Researcher: The site on this bacterial SpoIIAA-like protein is largely helical and rich in aromatic and aliphatic side chains, with a few charges among them. How does a nanobody cover such a greasy, uneven surface?

The target is: MIEFMKESSAGIVGLHVTGMLHESDYAEFLPKLEELFREHGTLRVLFYADSDFRGWDMSAAWQDASLGFRHAADFERLALVGAPDWVVWCVRLSAFLFKGEVRVFSAEELQDAWHWLRG

The starting nanobody is: QVQLVESGGGSVQAGGSLRLSCAASGNNFRLFIMGWFRQAPGKEREGVAALLVGDGKAYYADSVKGRFTVSLDNAKNTVYLQMNSLKPEDTALYYCAAAVWIYDDDDPPFPPKDYWGQGTQVTVSA

Structure prediction before any mutation:
Amino acid sequence: MIEFMKESSAGIVGLHVTGMLHESDYAEFLPKLEELFREHGTLRVLFYADSDFRGWDMSAAWQDASLGFRHAADFERLALVGAPDWVVWCVRLSAFLFKGEVRVFSAEELQDAWHWLRG
Amino acid sequence: QVQLVESGGGSVQAGGSLRLSCAASGNNFRLFIMGWFRQAPGKEREGVAALLVGDGKAYYADSVKGRFTVSLDNAKNTVYLQMNSLKPEDTALYYCAAAVWIYDDDDPPFPPKDYWGQGTQVTVSA
């Protein structure tokens, strides 16, 4: 499941991910995120992998990677919180496309990540 | 296990062209992302281009846009980097990298595995 976090406001968006992600989670979520990119031009995004998070199936992984590559120049700041090592690795492969800044936080550093996004 | 083998490197005069190949081989794998990286002497490794295999879209570093083109032959699991209008600043060791699903053991395998080639040298003389 992908849910917008209540701490989100304007161009600062928190995403809480739980369980196994499927293509259907992205079908529901992507239109809302694309509208936020359209409204604000660039976003500051927090990706929070809950302890219940188990990863992506193959279809969901393609959707997530496609989103990241499509909008690489549109992420002003990206905070990866509690993300598995292979997720961080995939982001680093695309890092040369990013115009903004990407930072990795442990799950215990969620509030530090919010502070960084809002600073 | 997956192996990546680069080929097509060499020496060329400025303004010239080269085409690099990266062939992926192994059992029961699917390519997820393929990319080209380069490292010049005394410099950090930098990304050059990436291809998202599922939709066939390619992405480029600003320094190579309009000069370099990446493409994929899915039947051969081979990615190409066509390098045109080469400059001395393009001189580097070029690496192919891939994120790969190995699906025969567990479906879906959660972490794609990353693989790197040994590199192929490109030298551009003034």
């Amino acid at each position: 499941m992908i849910e917008f976090m209540k701490e989100s406001s304007a161009g600062i968006v928190g995403l809480h991910v739980t369980g196994m992600l499927h293509e259907s989670d992205y079908a529901e979520f992507l239109p809302k995120l694309e509208e936020l990119f359209r409204e604000h031009g660039t976003l500051r995004v927090l990706f929070y992998a809950d302890s219940d998070f188990r990863g992506w199936d193959m279809s969901a992984a393609w959707q997530d990677a496609s989103l990241g590559f499509r909008h690489a120049a549109d992420f002003e700041r990206l905070a990866l919180v509690g993300a598995p090592d292979w997720v961080v690795w995939c982001v680093r492969l695309s890092a040369f496309l990013f115009k903004g800044e990407v930072r990795v936080f442990s799950a215990e550093e969620l509030q530090d990540a919010w502070h960084w996004l809002r600073g | 296990q997956v192996q990546l083998v680069e080929s097509g490197g060499g020496s060329v005069q400025a303004g010239g062209s080269l085409r690099l190949s990266c062939a992926a081989s192994g059992n029961n794998f699917r390519l997820f992302i393929m990319g080209w990286f380069r490292q010049a002497p005394g410099k950090e490794r930098e990304g050059v281009a990436a291809l998202l295999v599922g939709d066939g879209k390619a992405y480029y570093a600003d320094s190579v846009k309009g000069r370099f083109t990446v493409s994929l032959d899915n039947a051969k699991n081979t990615v190409y980097l066509q390098m045109n209008s080469l400059k001395p600043e393009d001189t580097a060791l070029y690496y192919c990298a891939a994120a790969v699903w190995i699906y025969d053991d567990d479906d879906p395998p959660f972490p794609p595995k990353d693989y790197w080639g040994q590199g192929t040298q490109v030298t551009v003389s003034a």

Modeller: We can follow its mutations step by step, numbering residues sequentially along each chain and not by an antibody scheme. All structures and binding effects here are computed, not measured, and may be mistaken.

Researcher: Take L31I/F110G. The binder's Leu31, in CDR1, grazes the target's Trp62, while Phe110, in CDR3, has no steady contact. What does this do to binding?

Modeller: Predicted binding is essentially unchanged. Neither new residue holds on to the target, and the old ones probably contribute little in this pose. The starting design stays.

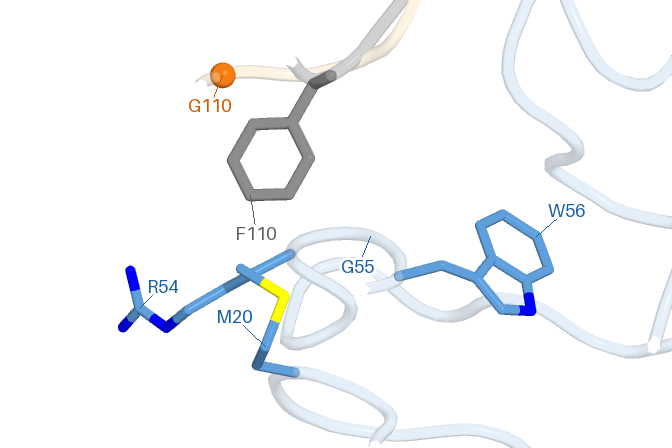
F110G is shown near the target's Met20, Arg54, Gly55 and Trp56, with the old side chain gray, the new one orange and target residues blue. Only one of the repeated predictions is pictured each time, with dashes for its possible hydrogen bonds; the text follows the consensus of the predictions, so the two can differ.

Researcher: L31I/D55Y pairs the same CDR1 mutation with one at Asp55 in CDR2, which just brushes the target's Ser66. Which way does binding move?

Modeller: Downward, in the prediction, and the complex has no reliable pose. Since L31I is tolerated in the previous step, suspicion falls on the bulky tyrosine, though it is not tested alone.

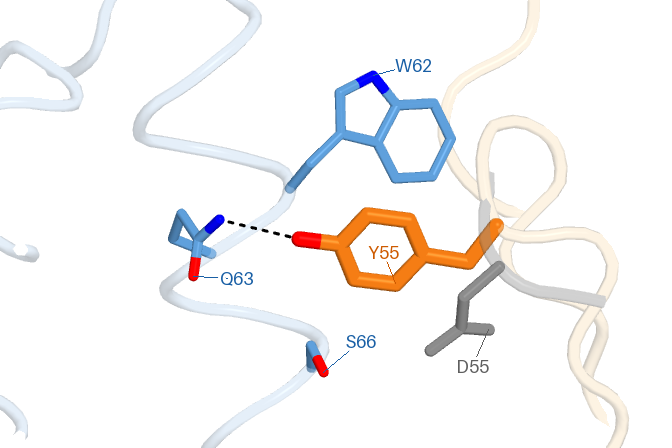
D55Y is shown with the target's Trp62, Gln63 and Ser66.

Researcher: P111V/P112W replaces two CDR3 prolines that rest against the target's Trp86. How does it compare with the best design so far?

Modeller: It is predicted to bind worse, and its placement is uncertain. Prolines stiffen a loop and stack well on aromatic rings, so the pair may supply both shape and contact.

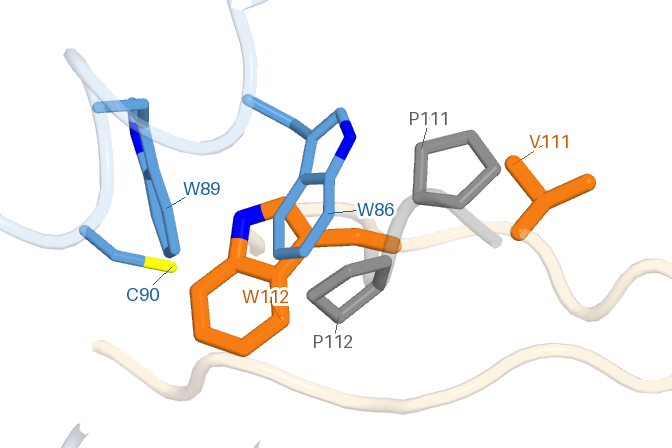
P111V/P112W is laid onto the earlier design's pose, beside the target's Trp86, Trp89 and Cys90.

Researcher: In L52G/F110L, CDR2's Leu52 starts out nestled among the target's Trp62, Ala65, Ser66 and Phe69, and Phe110 has no steady partner. Is binding strength sacrificed?

Modeller: Yes, the predicted loss is large, with no dependable pose. Position 110 has already tolerated glycine, so the likelier cause is removing the leucine, which would leave a hydrophobic gap against the target's helix.

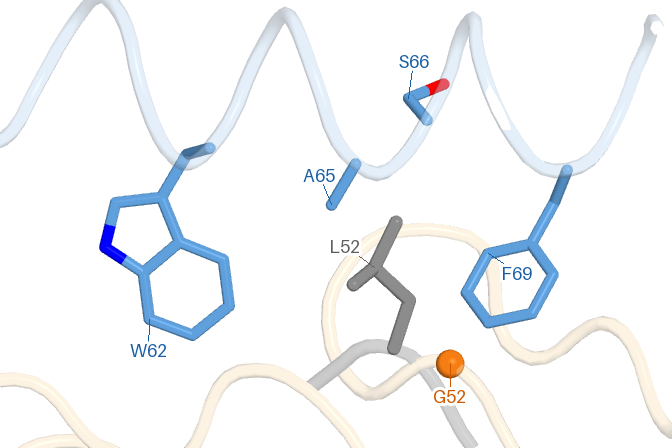
L52G is shown with the target's Trp62, Ala65, Ser66 and Phe69.

Researcher: What about F32I/Y59S? Phe32 in CDR1 lies against the target's Ala61, Trp62 and Ala65, and Tyr59 in CDR2 against its Phe69 and Leu97. Is this a downgrade?

Modeller: Yes, a large one by prediction, and no convincing complex emerges. Two aromatic rings leave the hydrophobic surface at once, so either loss could be responsible.

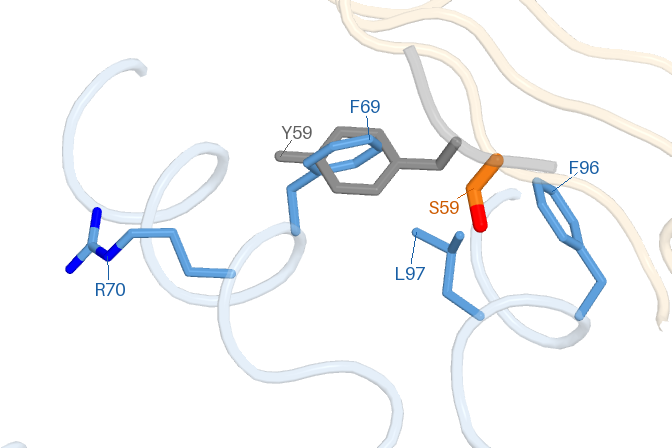
Y59S is shown with the target's Phe69, Arg70, Phe96 and Leu97.

Researcher: Y59V/F110Q puts valine where Tyr59 meets the target's Phe69 and Leu97, and glutamine at the unengaged Phe110. What is the consequence?

Modeller: Modelled binding becomes weaker, and the pose is unresolved. Valine is hydrophobic but may lack the ring's reach and flat face. The glutamine could also play a part.

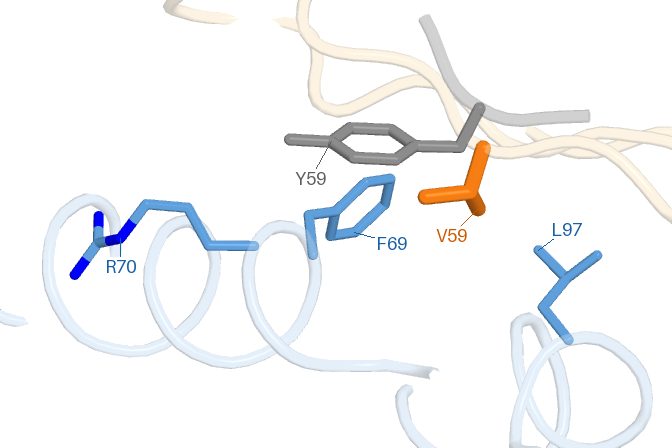
Y59V is shown with the target's Phe69, Arg70 and Leu97.

Researcher: G54N/Y59W enlarges that same tyrosine and changes CDR2's Gly54, which only skims the target's Trp62. In which direction does binding go?

Modeller: Sharply downward, in the prediction, with no trustworthy pose. Together with serine and valine, this suggests that position 59 needs a particular size and shape, although Asn54 may share the blame.

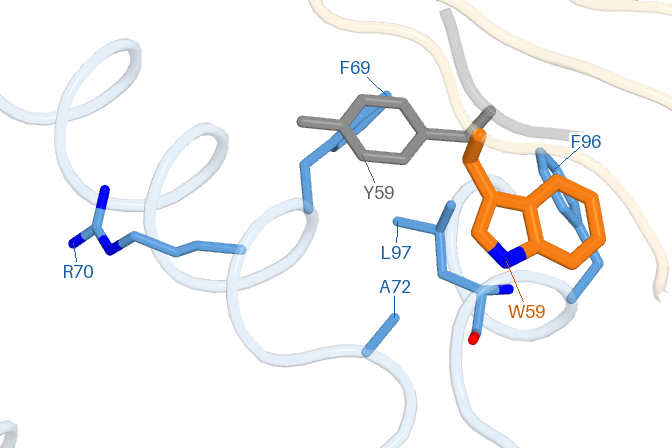
Y59W is shown with the target's Phe69, Arg70, Ala72, Phe96 and Leu97.

Researcher: W101E changes the CDR3 tryptophan that leans on the target's Met58 and Ala61. How does it stand against the best design so far?

Modeller: It is expected to bind far worse and cannot be placed with confidence. Here a single mutation is responsible. A carboxylate is costly to strip of water, and those nonpolar neighbours probably offer nothing in return.

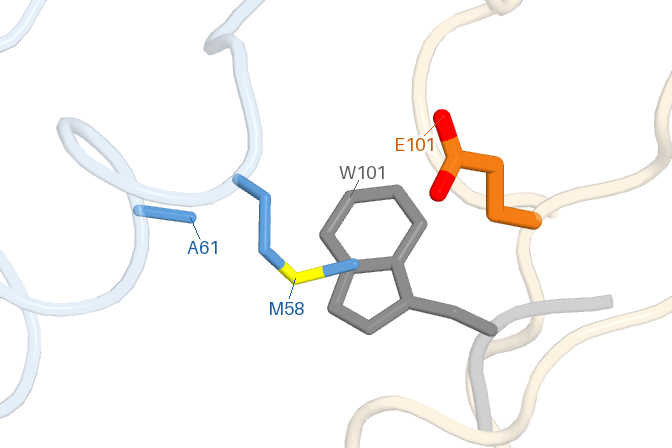
W101E is shown with the target's Met58 and Ala61.

Researcher: G54R/W101Y revisits the binder's Gly54, at the edge of the target's Trp62, and Trp101, against its Met58 and Ala61. Does it cost binding strength?

Modeller: No, predicted strength improves, and this becomes the best design so far. The binder's Arg54 now lies against the target's Trp62, while Tyr101 keeps Met58 but loses Ala61. Arginine's long chain and flat, charged tip suit an indole ring, and tyrosine preserves an aromatic face for the methionine. Neither mutation can be credited separately.

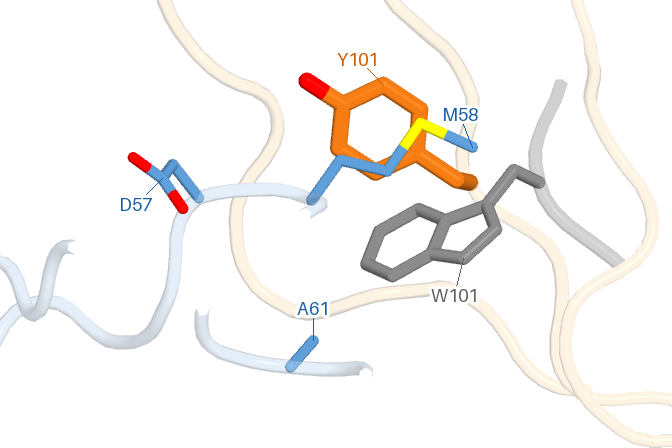
W101Y is shown with the target's Asp57, Met58 and Ala61.

Researcher: On that new background comes Y59R/K113Y. Tyr59 contacts the target's Phe69 and Leu97, and Lys113 in CDR3 has no lasting partner. Should we call it a downgrade?

Modeller: Yes, a severe one in the prediction, without a credible pose. Arginine may fit poorly and bring an unwelcome charge to that hydrophobic patch. Every replacement of Tyr59 has fared worse, though always alongside another mutation.

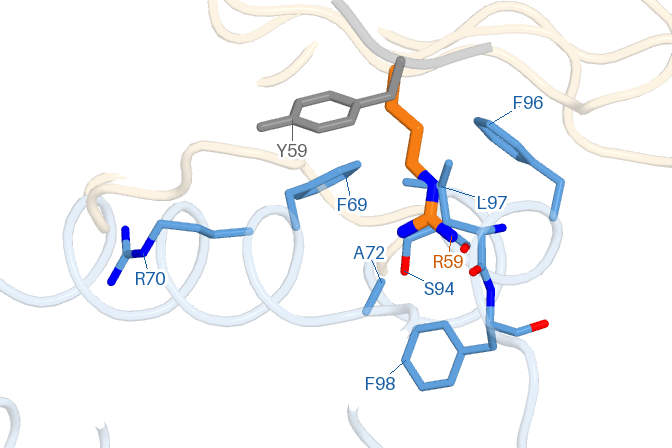
Y59R is laid onto the earlier design's pose, near the target's Phe69, Arg70, Phe96 and Leu97.

Researcher: K113G/D114S removes that free lysine and changes CDR3's Asp114, which touches the target's Trp89 and hydrogen-bonds to it. What happens to binding?

Modeller: Little or nothing, by prediction, so neither mutation is kept. Gly113 makes no steady contact, Ser114 touches the target's Trp89 without the hydrogen bond, and the binder's Leu52 picks up the target's Ser66. The hydrogen bond appears dispensable.

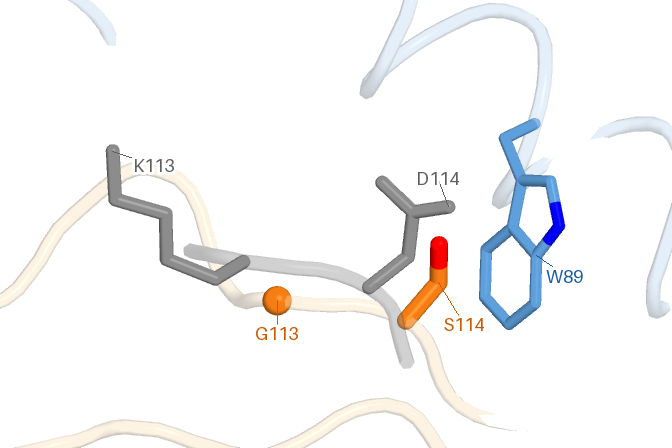
K113G/D114S is shown with the target's Trp89.

Researcher: R54L/Y101N alters the binder's Arg54, on the target's Trp62, and Tyr101, on its Met58. Which direction does binding take?

Modeller: The prediction goes downward. Leu54 and Asn101 keep those same partners, so the contacts alone do not explain it. Losing arginine's charge or tyrosine's broad ring could matter.

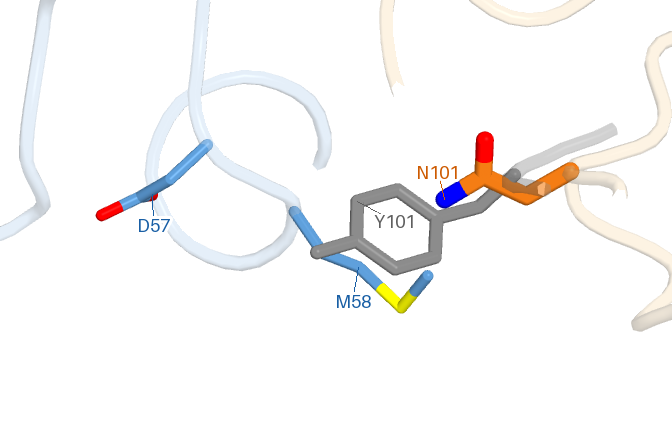
Y101N is shown with the target's Asp57 and Met58.

Researcher: I33L moves a methyl branch in the CDR1 residue that meets the target's Phe69. How does it compare with the best design so far?

Modeller: It is predicted to bind worse, with an uncertain pose, and is not kept. The two side chains are isomers, so shape presumably matters here, perhaps through how they fit their present neighbours.

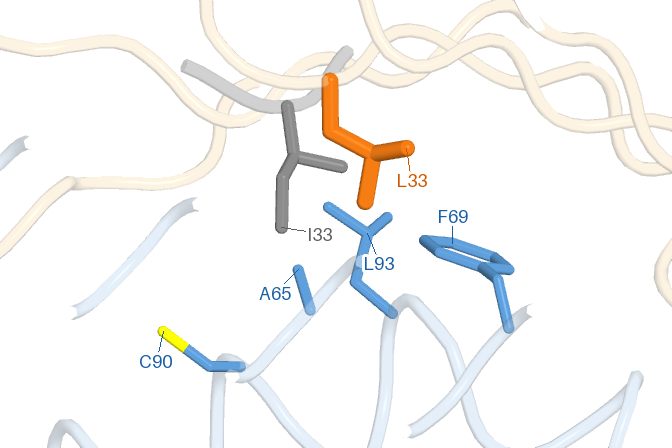
I33L is shown with the target's Ala65, Phe69, Cys90 and Leu93.

Researcher: D114L replaces the aspartate that rests on the target's Trp89 and hydrogen-bonds to it. Is strength given up?

Modeller: No, modelled strength improves, making this the best design so far. Leu114 contacts the target's Trp89 and Leu93, and the pose shifts. The binder's Leu52 gains the target's Ala65 and Ser66, and framework Trp116 reaches its Leu93. Since the serine variant also removes the charge without a gain, the added nonpolar surface is the likely benefit.

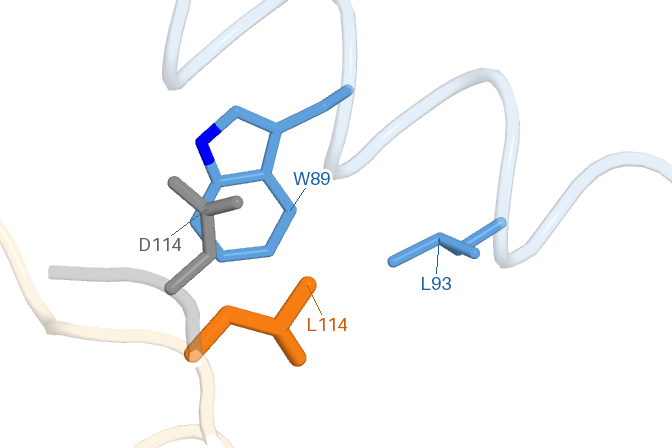
D114L is shown with the target's Trp89 and Leu93.

Researcher: With Leu114 in place, consider P108D/P109T in CDR3. Pro108 has no steady contact, and Pro109 grazes the target's Met20 and Arg54. Is that a downgrade?

Modeller: Yes, a predicted downgrade. Asp108 finds no steady partner, and Thr109 only brushes the target's Met20. So small a contact change explains little, but the prolines may hold the loop in shape.

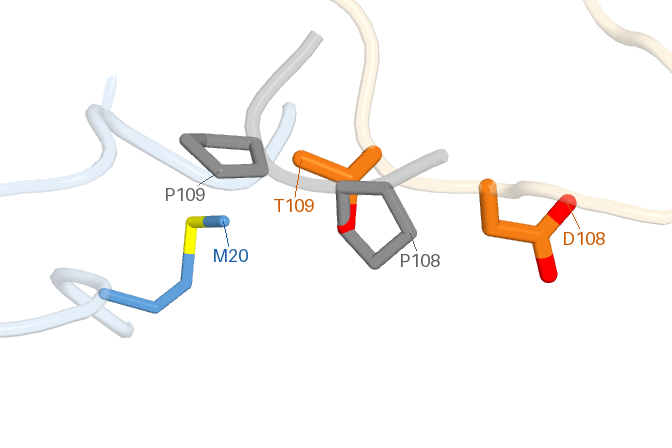
P108D/P109T is shown near the target's Met20, with the old binder laid onto the new pose.

Researcher: I33L/Y103T changes Ile33, against the target's Phe69, and CDR3's Tyr103, which has no stable hold on the target. What is the effect?

Modeller: Computed binding becomes weaker, so both are dropped. Leu33 still meets the target's Phe69 and Thr103 stays unengaged, leaving no clear explanation in the contacts. The result agrees with I33L alone, but Tyr103 might also support its loop.

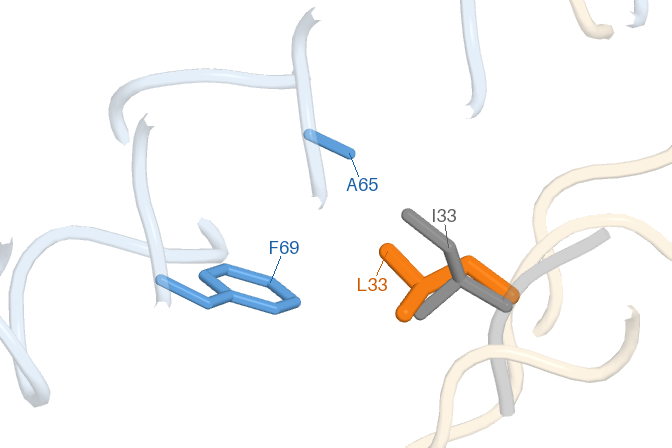
I33L is shown with the target's Ala65 and Phe69.

Researcher: I33L/A99I changes that same neighbour of the target's Phe69, along with CDR3's Ala99. The alanine touches the target's Trp89 in the starting design but has no steady contact now. Which way does binding move?

Modeller: Upward, in the prediction, and both mutations are kept. Leu33 stays on the target's Phe69, and Ile99 reaches its Trp89. The binder's Phe32, Phe37 and Phe110 also gain the target's Met58, Phe96 and Met20, respectively. Given the earlier results with I33L, Ile99 filling space beside the tryptophan is the likelier driver. It is never tested alone, however, and the two may fit as a pair.

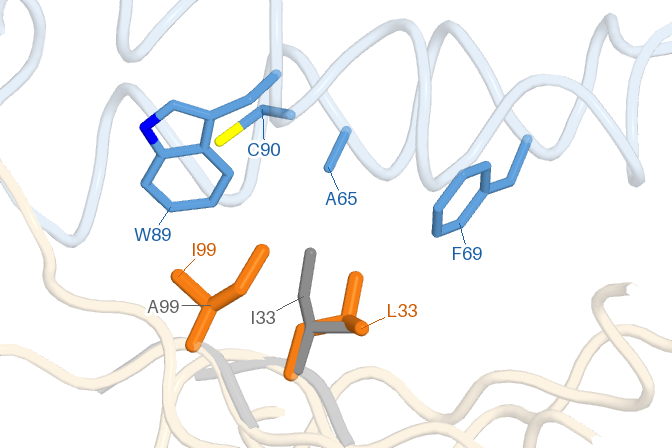
I33L/A99I is shown with the target's Ala65, Phe69, Trp89 and Cys90.

Researcher: Which design is best overall?

Modeller: That one, carrying I33L/G54R/A99I/W101Y/D114L. It is predicted to bind far better than the start, and its interface is modelled with confidence.

Its sequence is: QVQLVESGGGSVQAGGSLRLSCAASGNNFRLFLMGWFRQAPGKEREGVAALLVRDGKAYYADSVKGRFTVSLDNAKNTVYLQMNSLKPEDTALYYCAAIVYIYDDDDPPFPPKLYWGQGTQVTVSA

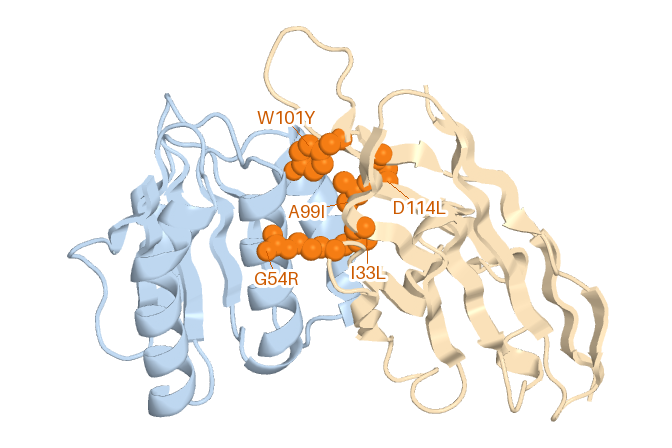
The whole final complex is shown with the target pale blue, the binder pale orange and the side chains that differ from the start as orange spheres.

Researcher: So what does this target want from a binder?

Modeller: The predictions favor broad, closely fitted hydrophobic coverage. The binder's Phe32, Leu52 and an aliphatic residue at 33 cover the target's helix from Met58 to Phe69, with Tyr59 on its Phe69 and Leu97 and an aromatic ring at 101 on its Met58. On the target's Trp89, they favor branched nonpolar side chains, Ile99 and Leu114. Framework Phe37 and Trp116 join Leu114 over the target's Leu93, while Pro111, Pro112 and, in the final pose, Phe110 cover its Trp86.

Charges have a place where they find partners. In the final model, the binder's Arg54 pairs with the target's Glu23 while lying on its Trp62, and the binder's Asp62 pairs with the target's Lys99.

The predictions argue against a carboxylate at 101 and against Leu33 without Ile99. Less directly, because these mutations come in pairs, they also disfavor shrinking Phe32 or Leu52, replacing Tyr59, putting tyrosine at 55 and removing the CDR3 prolines.